# Fitting a minibinder to ATP synthase subunit delta

The surface this minibinder covers is a patch of helices and loops on ATP synthase subunit delta from Dubosiella newyorkensis. It holds a tryptophan and several other nonpolar side chains, along with acidic residues and lysines.

The target sequence is: MVNSMQPYASALFDIAKEDGKEKAYLEDLKELKMVWDENPDFVSALAHPKIDRNTKRQWIEAIFKKESDPTVLNFLKVLVDHSLGYRLDDVYRDYLSLYRKDQGIEEVSVESAQPLSDSQIESLMQLLEKKLKKKIELNITVDPSLIAGIRIKAKDRVIDNTIDTRLSSLKERINEK

The 63-residue binder starts as: MDDRFLREIIRVYRDLQEAGGLSADEVIEQLRRVWRELGPEELRPFFEAFLRVVESRLRRRSR

Predicted structure:
Amino acid sequence: MVNSMQPYASALFDIAKEDGKEKAYLEDLKELKMVWDENPDFVSALAHPKIDRNTKRQWIEAIFKKESDPTVLNFLKVLVDHSLGYRLDDVYRDYLSLYRKDQGIEEVSVESAQPLSDSQIESLMQLLEKKLKKKIELNITVDPSLIAGIRIKAKDRVIDNTIDTRLSSLKERINEK
Amino acid sequence: MDDRFLREIIRVYRDLQEAGGLSADEVIEQLRRVWRELGPEELRPFFEAFLRVVESRLRRRSR
């Protein structure tokens, strides 16, 4: 997609894999994102058309050279050259998603009519990990508009609109005592 | 807009970092001194943005 930062994140991730530095680059991006979040004036300055491109590159070099991998630093310079520096948060999110996928971790969204107990969460984790054959990370939200049951989405599909039978049996047992 | 001052402040900062031996407060004060002597008013917002990031980075280094 034209507005997607996925191609930039993917390119950096490919280099990180070649260098064996997937986690190190992730931590560099996280640190840069923190600086971006705390310094919106600086982000605006990097986008300012009246400041020379070489000046912007020198700012980036001077501030981050001692703390960032040279590849990540050059990547940041490329983003700024293309006036995409403000998109660093999007790059971080897309890179993190690629990193989790590479580590065999799938993100699964769970929407539930009621809060789930720790034992219900553990049972759901086991069911999903067995079904998906991957480690997962659950993002659980309570959606009162669900009359009963739960809705489960992996990133690219809805796996099970209702697994109410298995969770309802557990929930009813708890509620009875 | 003439941004030569911004390149000079970067050079000063780089030199201070390579020399070492200064606390975060001392580095910030040296940069502010250069600003007071040479800083064109139209560049003030850019200088302040740079300085704020520099201060944040120096203090996070846990020194």

All structures and outcomes here come from computation, with no affinity measured. Each variant is compared with the baseline, the best design so far, beginning with the starting sequence.

## 1. I10M and F50K

I10M with F50K would impair recognition of the target: true? True, predicted recognition falls sharply, and both edits are dropped.

In the baseline, I10 in binder helix 1 rests against target Q58 and W59, while F50 in helix 3 meets target W59 and I63. The variant cannot be placed reliably. Burying a lysine's charge is probably costly, but either edit could be responsible.

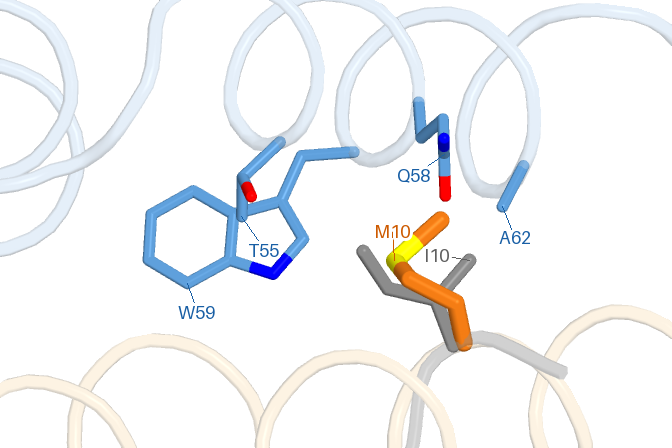
I10M is overlaid on the baseline pose, with the old side chain gray, the new one orange, and target T55, Q58, W59 and A62 blue. Only one of the repeated predictions is pictured each time, with dashes for its possible hydrogen bonds; a bond that most other predictions lack is treated as absent in the text.

## 2. R7Q and R57Q

Would you regret ordering R7Q with R57Q? No, predicted binding improves, and this becomes the baseline.

In binder helix 1, Q7 keeps the arginine's hydrogen bond and packing with target T55. In helix 3, Q57 gives up salt bridges to target E31 and E67 and contact with V35, settling against F64 instead. Binder R61 also gains contact with target K66. A shorter, neutral side chain may suit this partly nonpolar spot, though neither edit is tested alone.

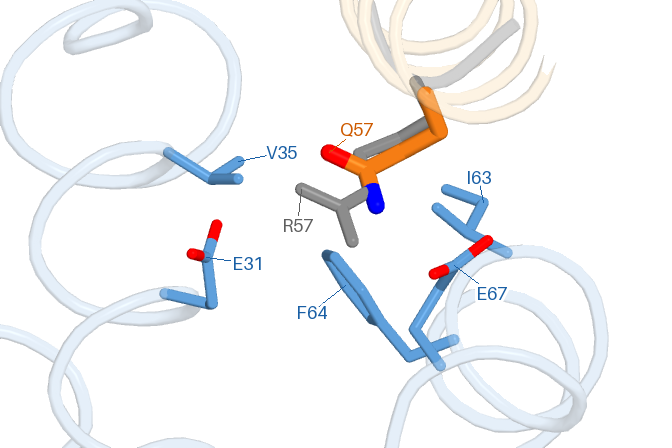
R57Q appears with target E31, V35, I63, F64 and E67.

## 3. I10Y and V54M

What are I10Y and V54M likely to do to binding? They are predicted to diminish it greatly, so the baseline stays.

Binder I10 sits against target Q58 and W59, and V54 in helix 3 only grazes target I63. With both enlarged, no dependable complex emerges. Crowding at either position is a plausible cause.

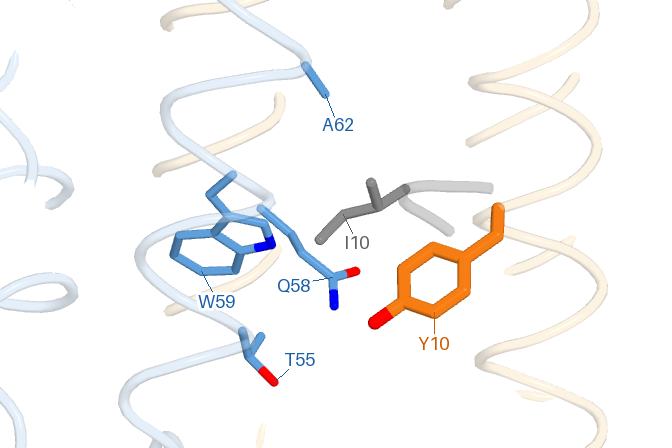
I10Y is overlaid on the baseline pose beside target T55, Q58, W59 and A62.

## 4. D3N and E42D

Is it true that D3N with E42D would impair recognition? No, modelled recognition stays about level, and the pair is not kept.

In the binder's opening loop, D3 hydrogen-bonds to target T55 and the backbone of D52, whereas N3 bonds to the backbones of target K50 and D52. In helix 3, D42 preserves E42's salt bridge to target K50, which binder F46 now also touches. Exchanging similar polar contacts may explain the even result.

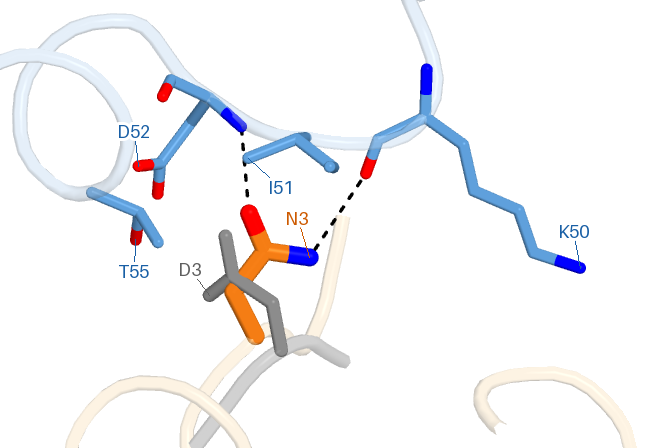
D3N appears with target K50, I51, D52 and T55.

## 5. Q17V and R60A

Is Q17V with R60A an order you would regret? Probably, since predicted binding gets worse. Neither edit carries forward.

Q17 in binder helix 1 brushes target A62 and K66, and valine reaches only K66. In helix 3, alanine removes R60's salt bridge to target E31. Elsewhere, binder A49 loses contact with target F42, and binder R61's charge no longer lies near target K66. The missing salt bridge is a reasonable suspect, although the pairing leaves this open.

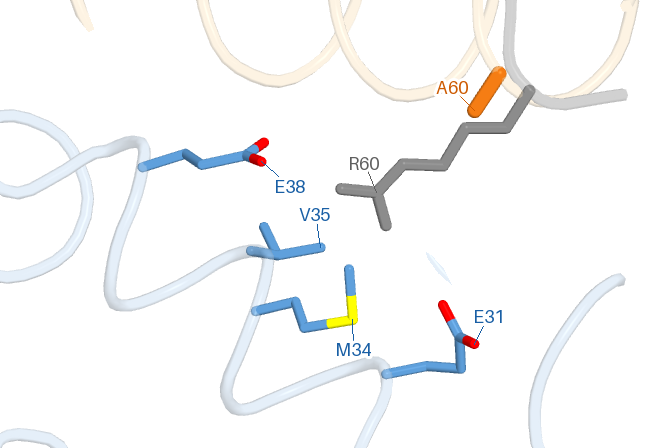
R60A appears with target E31, M34, V35 and E38.

## 6. E42V

What is E42V likely to do to binding? It is expected to weaken it severely, and is discarded.

Binder E42 pairs with the positive charge of target K50. Valine cannot, and the variant has no trustworthy placement. Since aspartate is tolerated in variant 4, the negative charge seems to matter more than side-chain length.

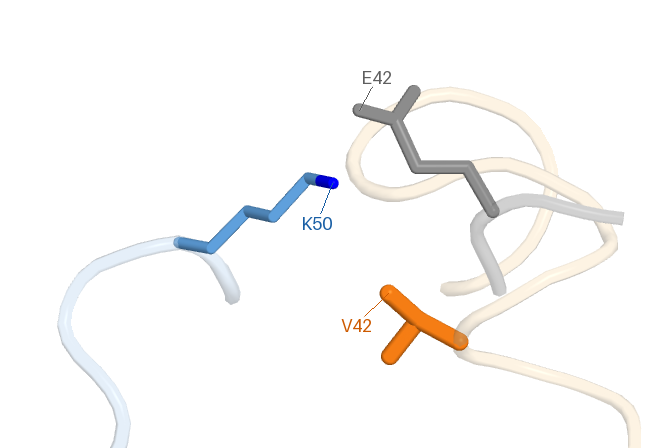
E42V is overlaid on the baseline pose beside target K50.

## 7. Y13W and R52N

Y13W with R52N would impair recognition: true? Yes, by a large predicted margin, so the baseline holds.

Y13 in binder helix 1 leans on target A62, while tryptophan hydrogen-bonds to that residue's backbone. In helix 3, R52's salt bridge to target D41 gives way to a faint contact between N52 and target N39. Binder F46 and F50 gain contacts, but Q57 and R61 lose theirs with target F64 and K66. The gains apparently cannot offset a looser end of helix 3, whichever edit causes it.

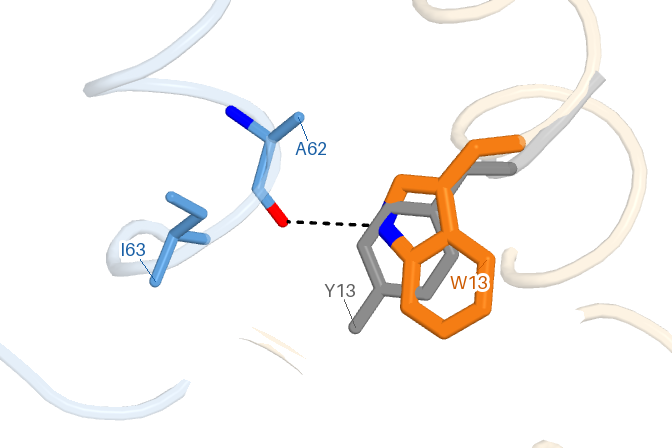
Y13W appears with target A62 and I63.

## 8. A49N and R60F

Would ordering A49N with R60F bring regret? Probably, as computed binding is far worse. Both are left behind.

In binder helix 3, little A49 fits against target D41 and F42, and R60 pairs with target E31. The variant's position on the target is uncertain. Asparagine may be too large and polar for the first site, and phenylalanine cannot supply the charge at the second.

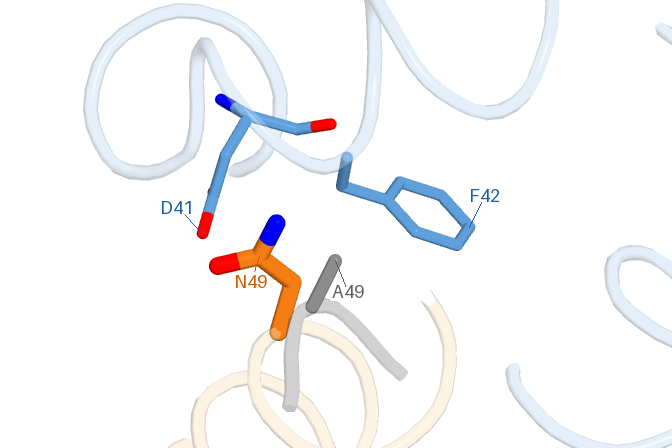
A49N is overlaid on the baseline pose beside target D41 and F42.

## 9. E18D

What should E18D do to binding? Likely nothing: the prediction is about the same, and the baseline keeps E18.

Neither acid at this position in binder helix 1 makes lasting contact with the target, which fits the result. Binder Q7 loses its packing against target T55 at little apparent cost.

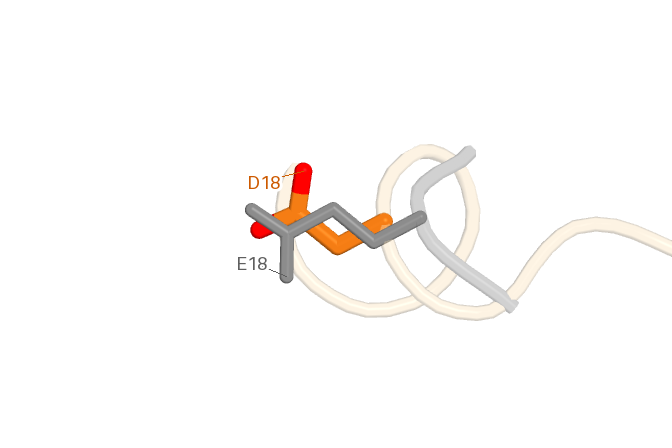
E18D appears with no target residue close enough to draw.

## 10. I10M

Is it true that I10M alone would impair recognition? It is, and the predicted loss is large, so I10 stays.

Isoleucine lies against target Q58 and W59, but methionine yields no reliable complex. Both are nonpolar, which suggests that isoleucine's compact, branched shape matters. This edit could be enough to explain variant 1, leaving the effect of F50K unknown.

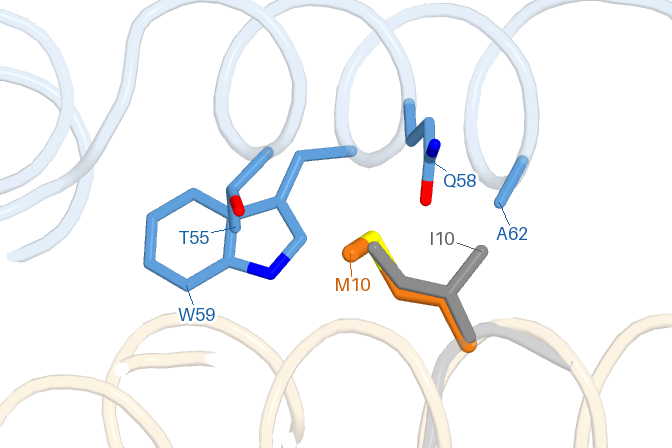
I10M appears with target T55, Q58, W59 and A62.

## 11. E42K and V54D

Would you be sorry to have ordered E42K with V54D? Probably, because modelled binding drops steeply. Neither is retained.

No convincing arrangement is found. Lysine replaces binder E42's attraction to target K50 with a like charge, while aspartate puts a charge where binder V54 skims nonpolar target I63. Either could hurt, and the first agrees with the result for E42V.

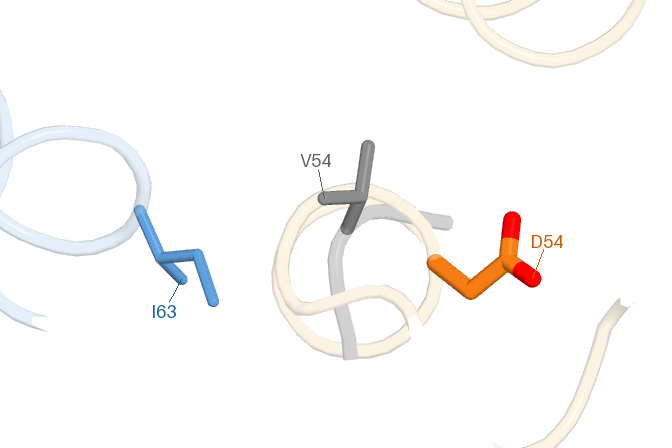
V54D is overlaid on the baseline pose beside target I63.

## 12. L6I and Q17A

How are L6I and Q17A likely to affect binding? They are predicted to reduce it greatly, and the baseline is unchanged.

In binder helix 1, L6 rests on target W59, and Q17 lightly touches target A62 and K66. The variant cannot be positioned with confidence. Isoleucine branches closer to the backbone than leucine and may fit W59 poorly. However, both variants that replace Q17 fare worse, so that edit may contribute.

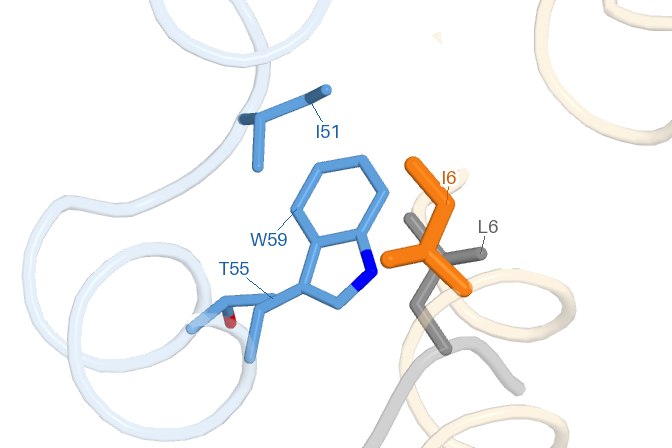
L6I appears with target I51, T55 and W59.

## 13. M1S and R14E

M1S with R14E would impair recognition: true? True, computed recognition is much poorer, and the pair is set aside.

M1 in the binder's opening loop lies against target K50, and R14 in helix 1 just reaches target Q58. The edited binder has no dependable placement. Serine may be too short to cover the lysine's hydrocarbon stem, but this variant cannot separate that from the charge reversal.

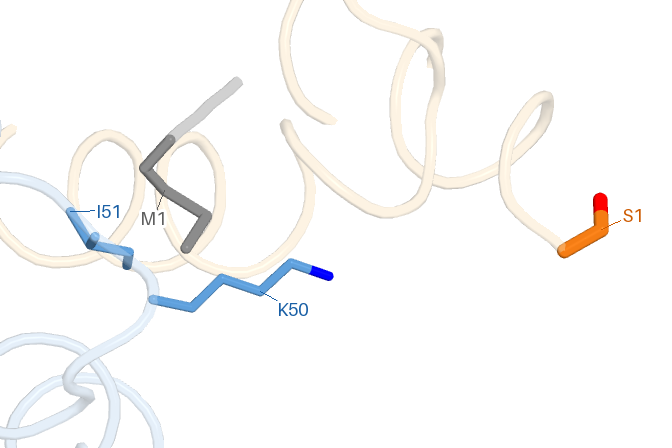
M1S is overlaid on the baseline pose beside target K50 and I51.

## 14. F5H

Is F5H something you would regret ordering? No, it improves predicted binding and joins the baseline.

Neither phenylalanine nor the more polar histidine at this position in binder helix 1 touches the target consistently. The contacts do not explain the gain.

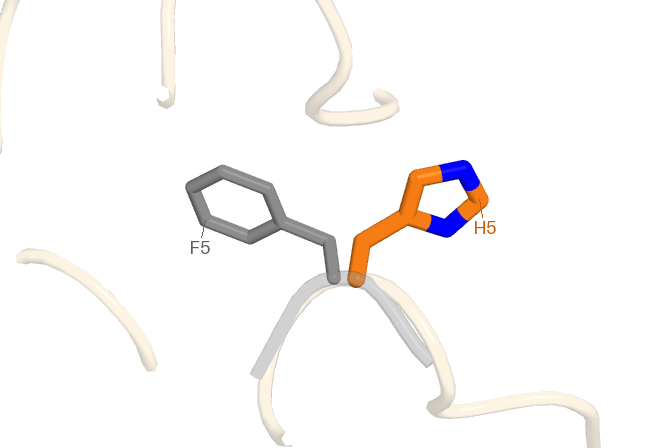
F5H appears with no target residue close enough to draw.

## 15. I10D

What is I10D likely to do to binding? It is expected to diminish it sharply, so isoleucine remains.

Binder D10 loses I10's contacts with target Q58 and W59, and the interface rearranges. Binder M1 lets go of target K50, and binder D3 loses its hydrogen bonds to target D52 and T55. Binder W35 and F47 now meet target W59, and binder L6 meets target T55. A charge beside the tryptophan's ring probably makes the earlier arrangement unfavorable.

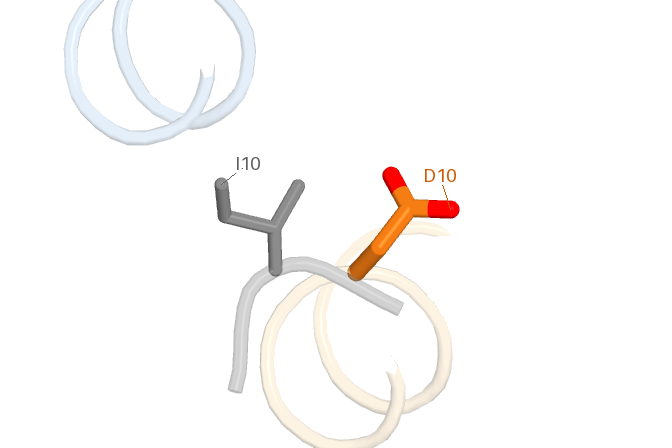
I10D appears with the old binder overlaid on the new pose and no target residue close enough to draw.

## 16. M1L

Is it true that M1L would impair recognition? Yes, the predicted decline is large, and M1 is kept.

Binder M1 contacts target K50, whereas leucine leaves the complex uncertain. Together with the serine variant, this suggests that methionine's long, flexible chain suits the site, though the contacts give no firm explanation for so large an effect.

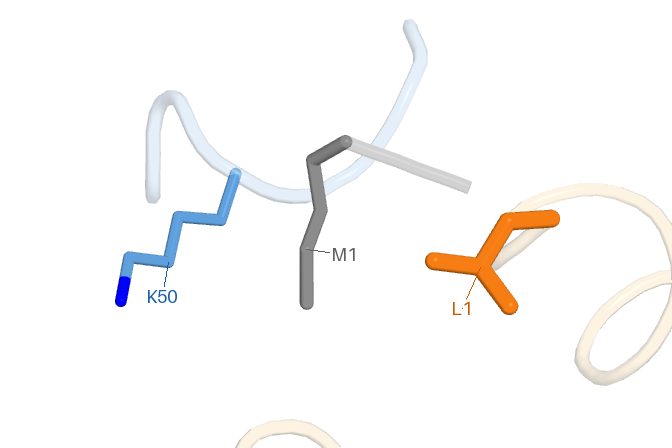
M1L is overlaid on the baseline pose beside target K50.

## 17. D3N and R14E

Would you regret an order for D3N with R14E? No, modelled binding improves, and both edits carry forward.

Binder N3 keeps the hydrogen bonds to target T55 and the D52 backbone, adds one to the K50 backbone, and extends its packing from T55 to I51 and D52. Unlike aspartate, asparagine can donate hydrogen bonds through its side chain, and it avoids a like charge near target D52. Binder E14 settles against target A62, which R14 only grazes, while binder Q7 loses its packing on target T55.

Neither edit earns the credit alone. Their different results in variants 4 and 13 suggest that partner edits or the baseline matter, and make M1S the likelier culprit in variant 13.

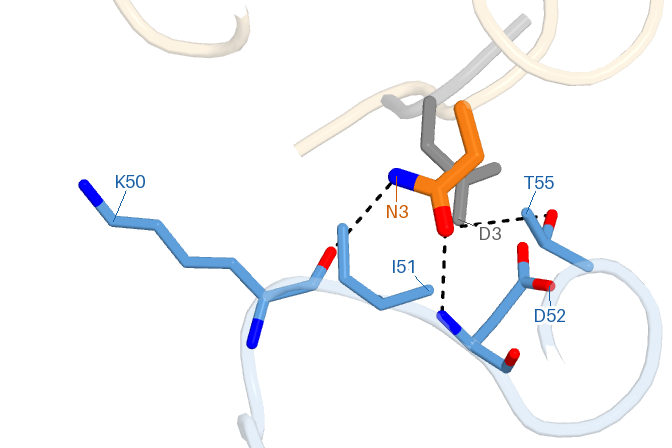
D3N appears with target K50, I51, D52 and T55.

## What this target wants from a binder

Variant 17 is the best design overall, with far better predicted binding than the start. It carries D3N, F5H, R7Q, R14E and R57Q, and its interface is modelled with confidence.

Its sequence is: MDNRHLQEIIRVYEDLQEAGGLSADEVIEQLRRVWRELGPEELRPFFEAFLRVVESQLRRRSR

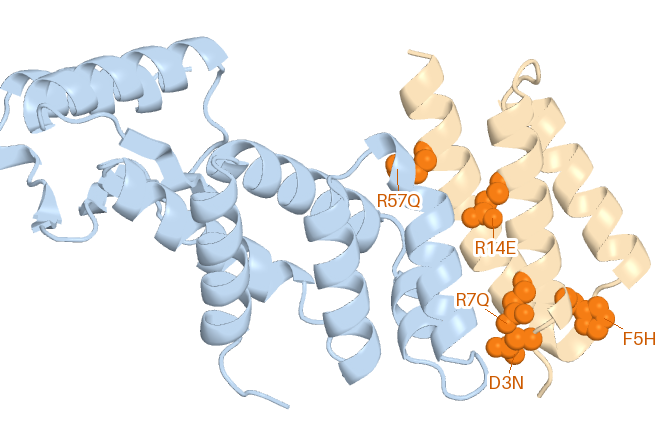
The final complex shows the target in pale blue, the binder in pale orange, and side chains that differ from the start as orange spheres.

The predictions favor a closely fitted nonpolar center. Binder L6, I10, F46 and F50 gather around target W59, binder A49 and V53 cover target F42, and binder Y13 and E14 meet target A62. Position 10 gives the clearest lesson: isoleucine is preferred over methionine and aspartate, and possibly tyrosine. Keeping leucine at 6 and a small residue at 49 looks prudent, though that evidence comes from paired edits.

Around this center, the predictions favor complementary polar groups: an acid at binder 42 for target K50, and, less certainly, arginines at 52 for target D41 and at 60 for target E31 and E38. Binder R61 also pairs with target E67. The best design has neutral amides at 3, 7 and 57, methionine at 1, and histidine at 5.

The changes to avoid, on these predictions, are adding charge or bulk to the nonpolar center, removing the acid at 42, and treating similar nonpolar side chains as interchangeable.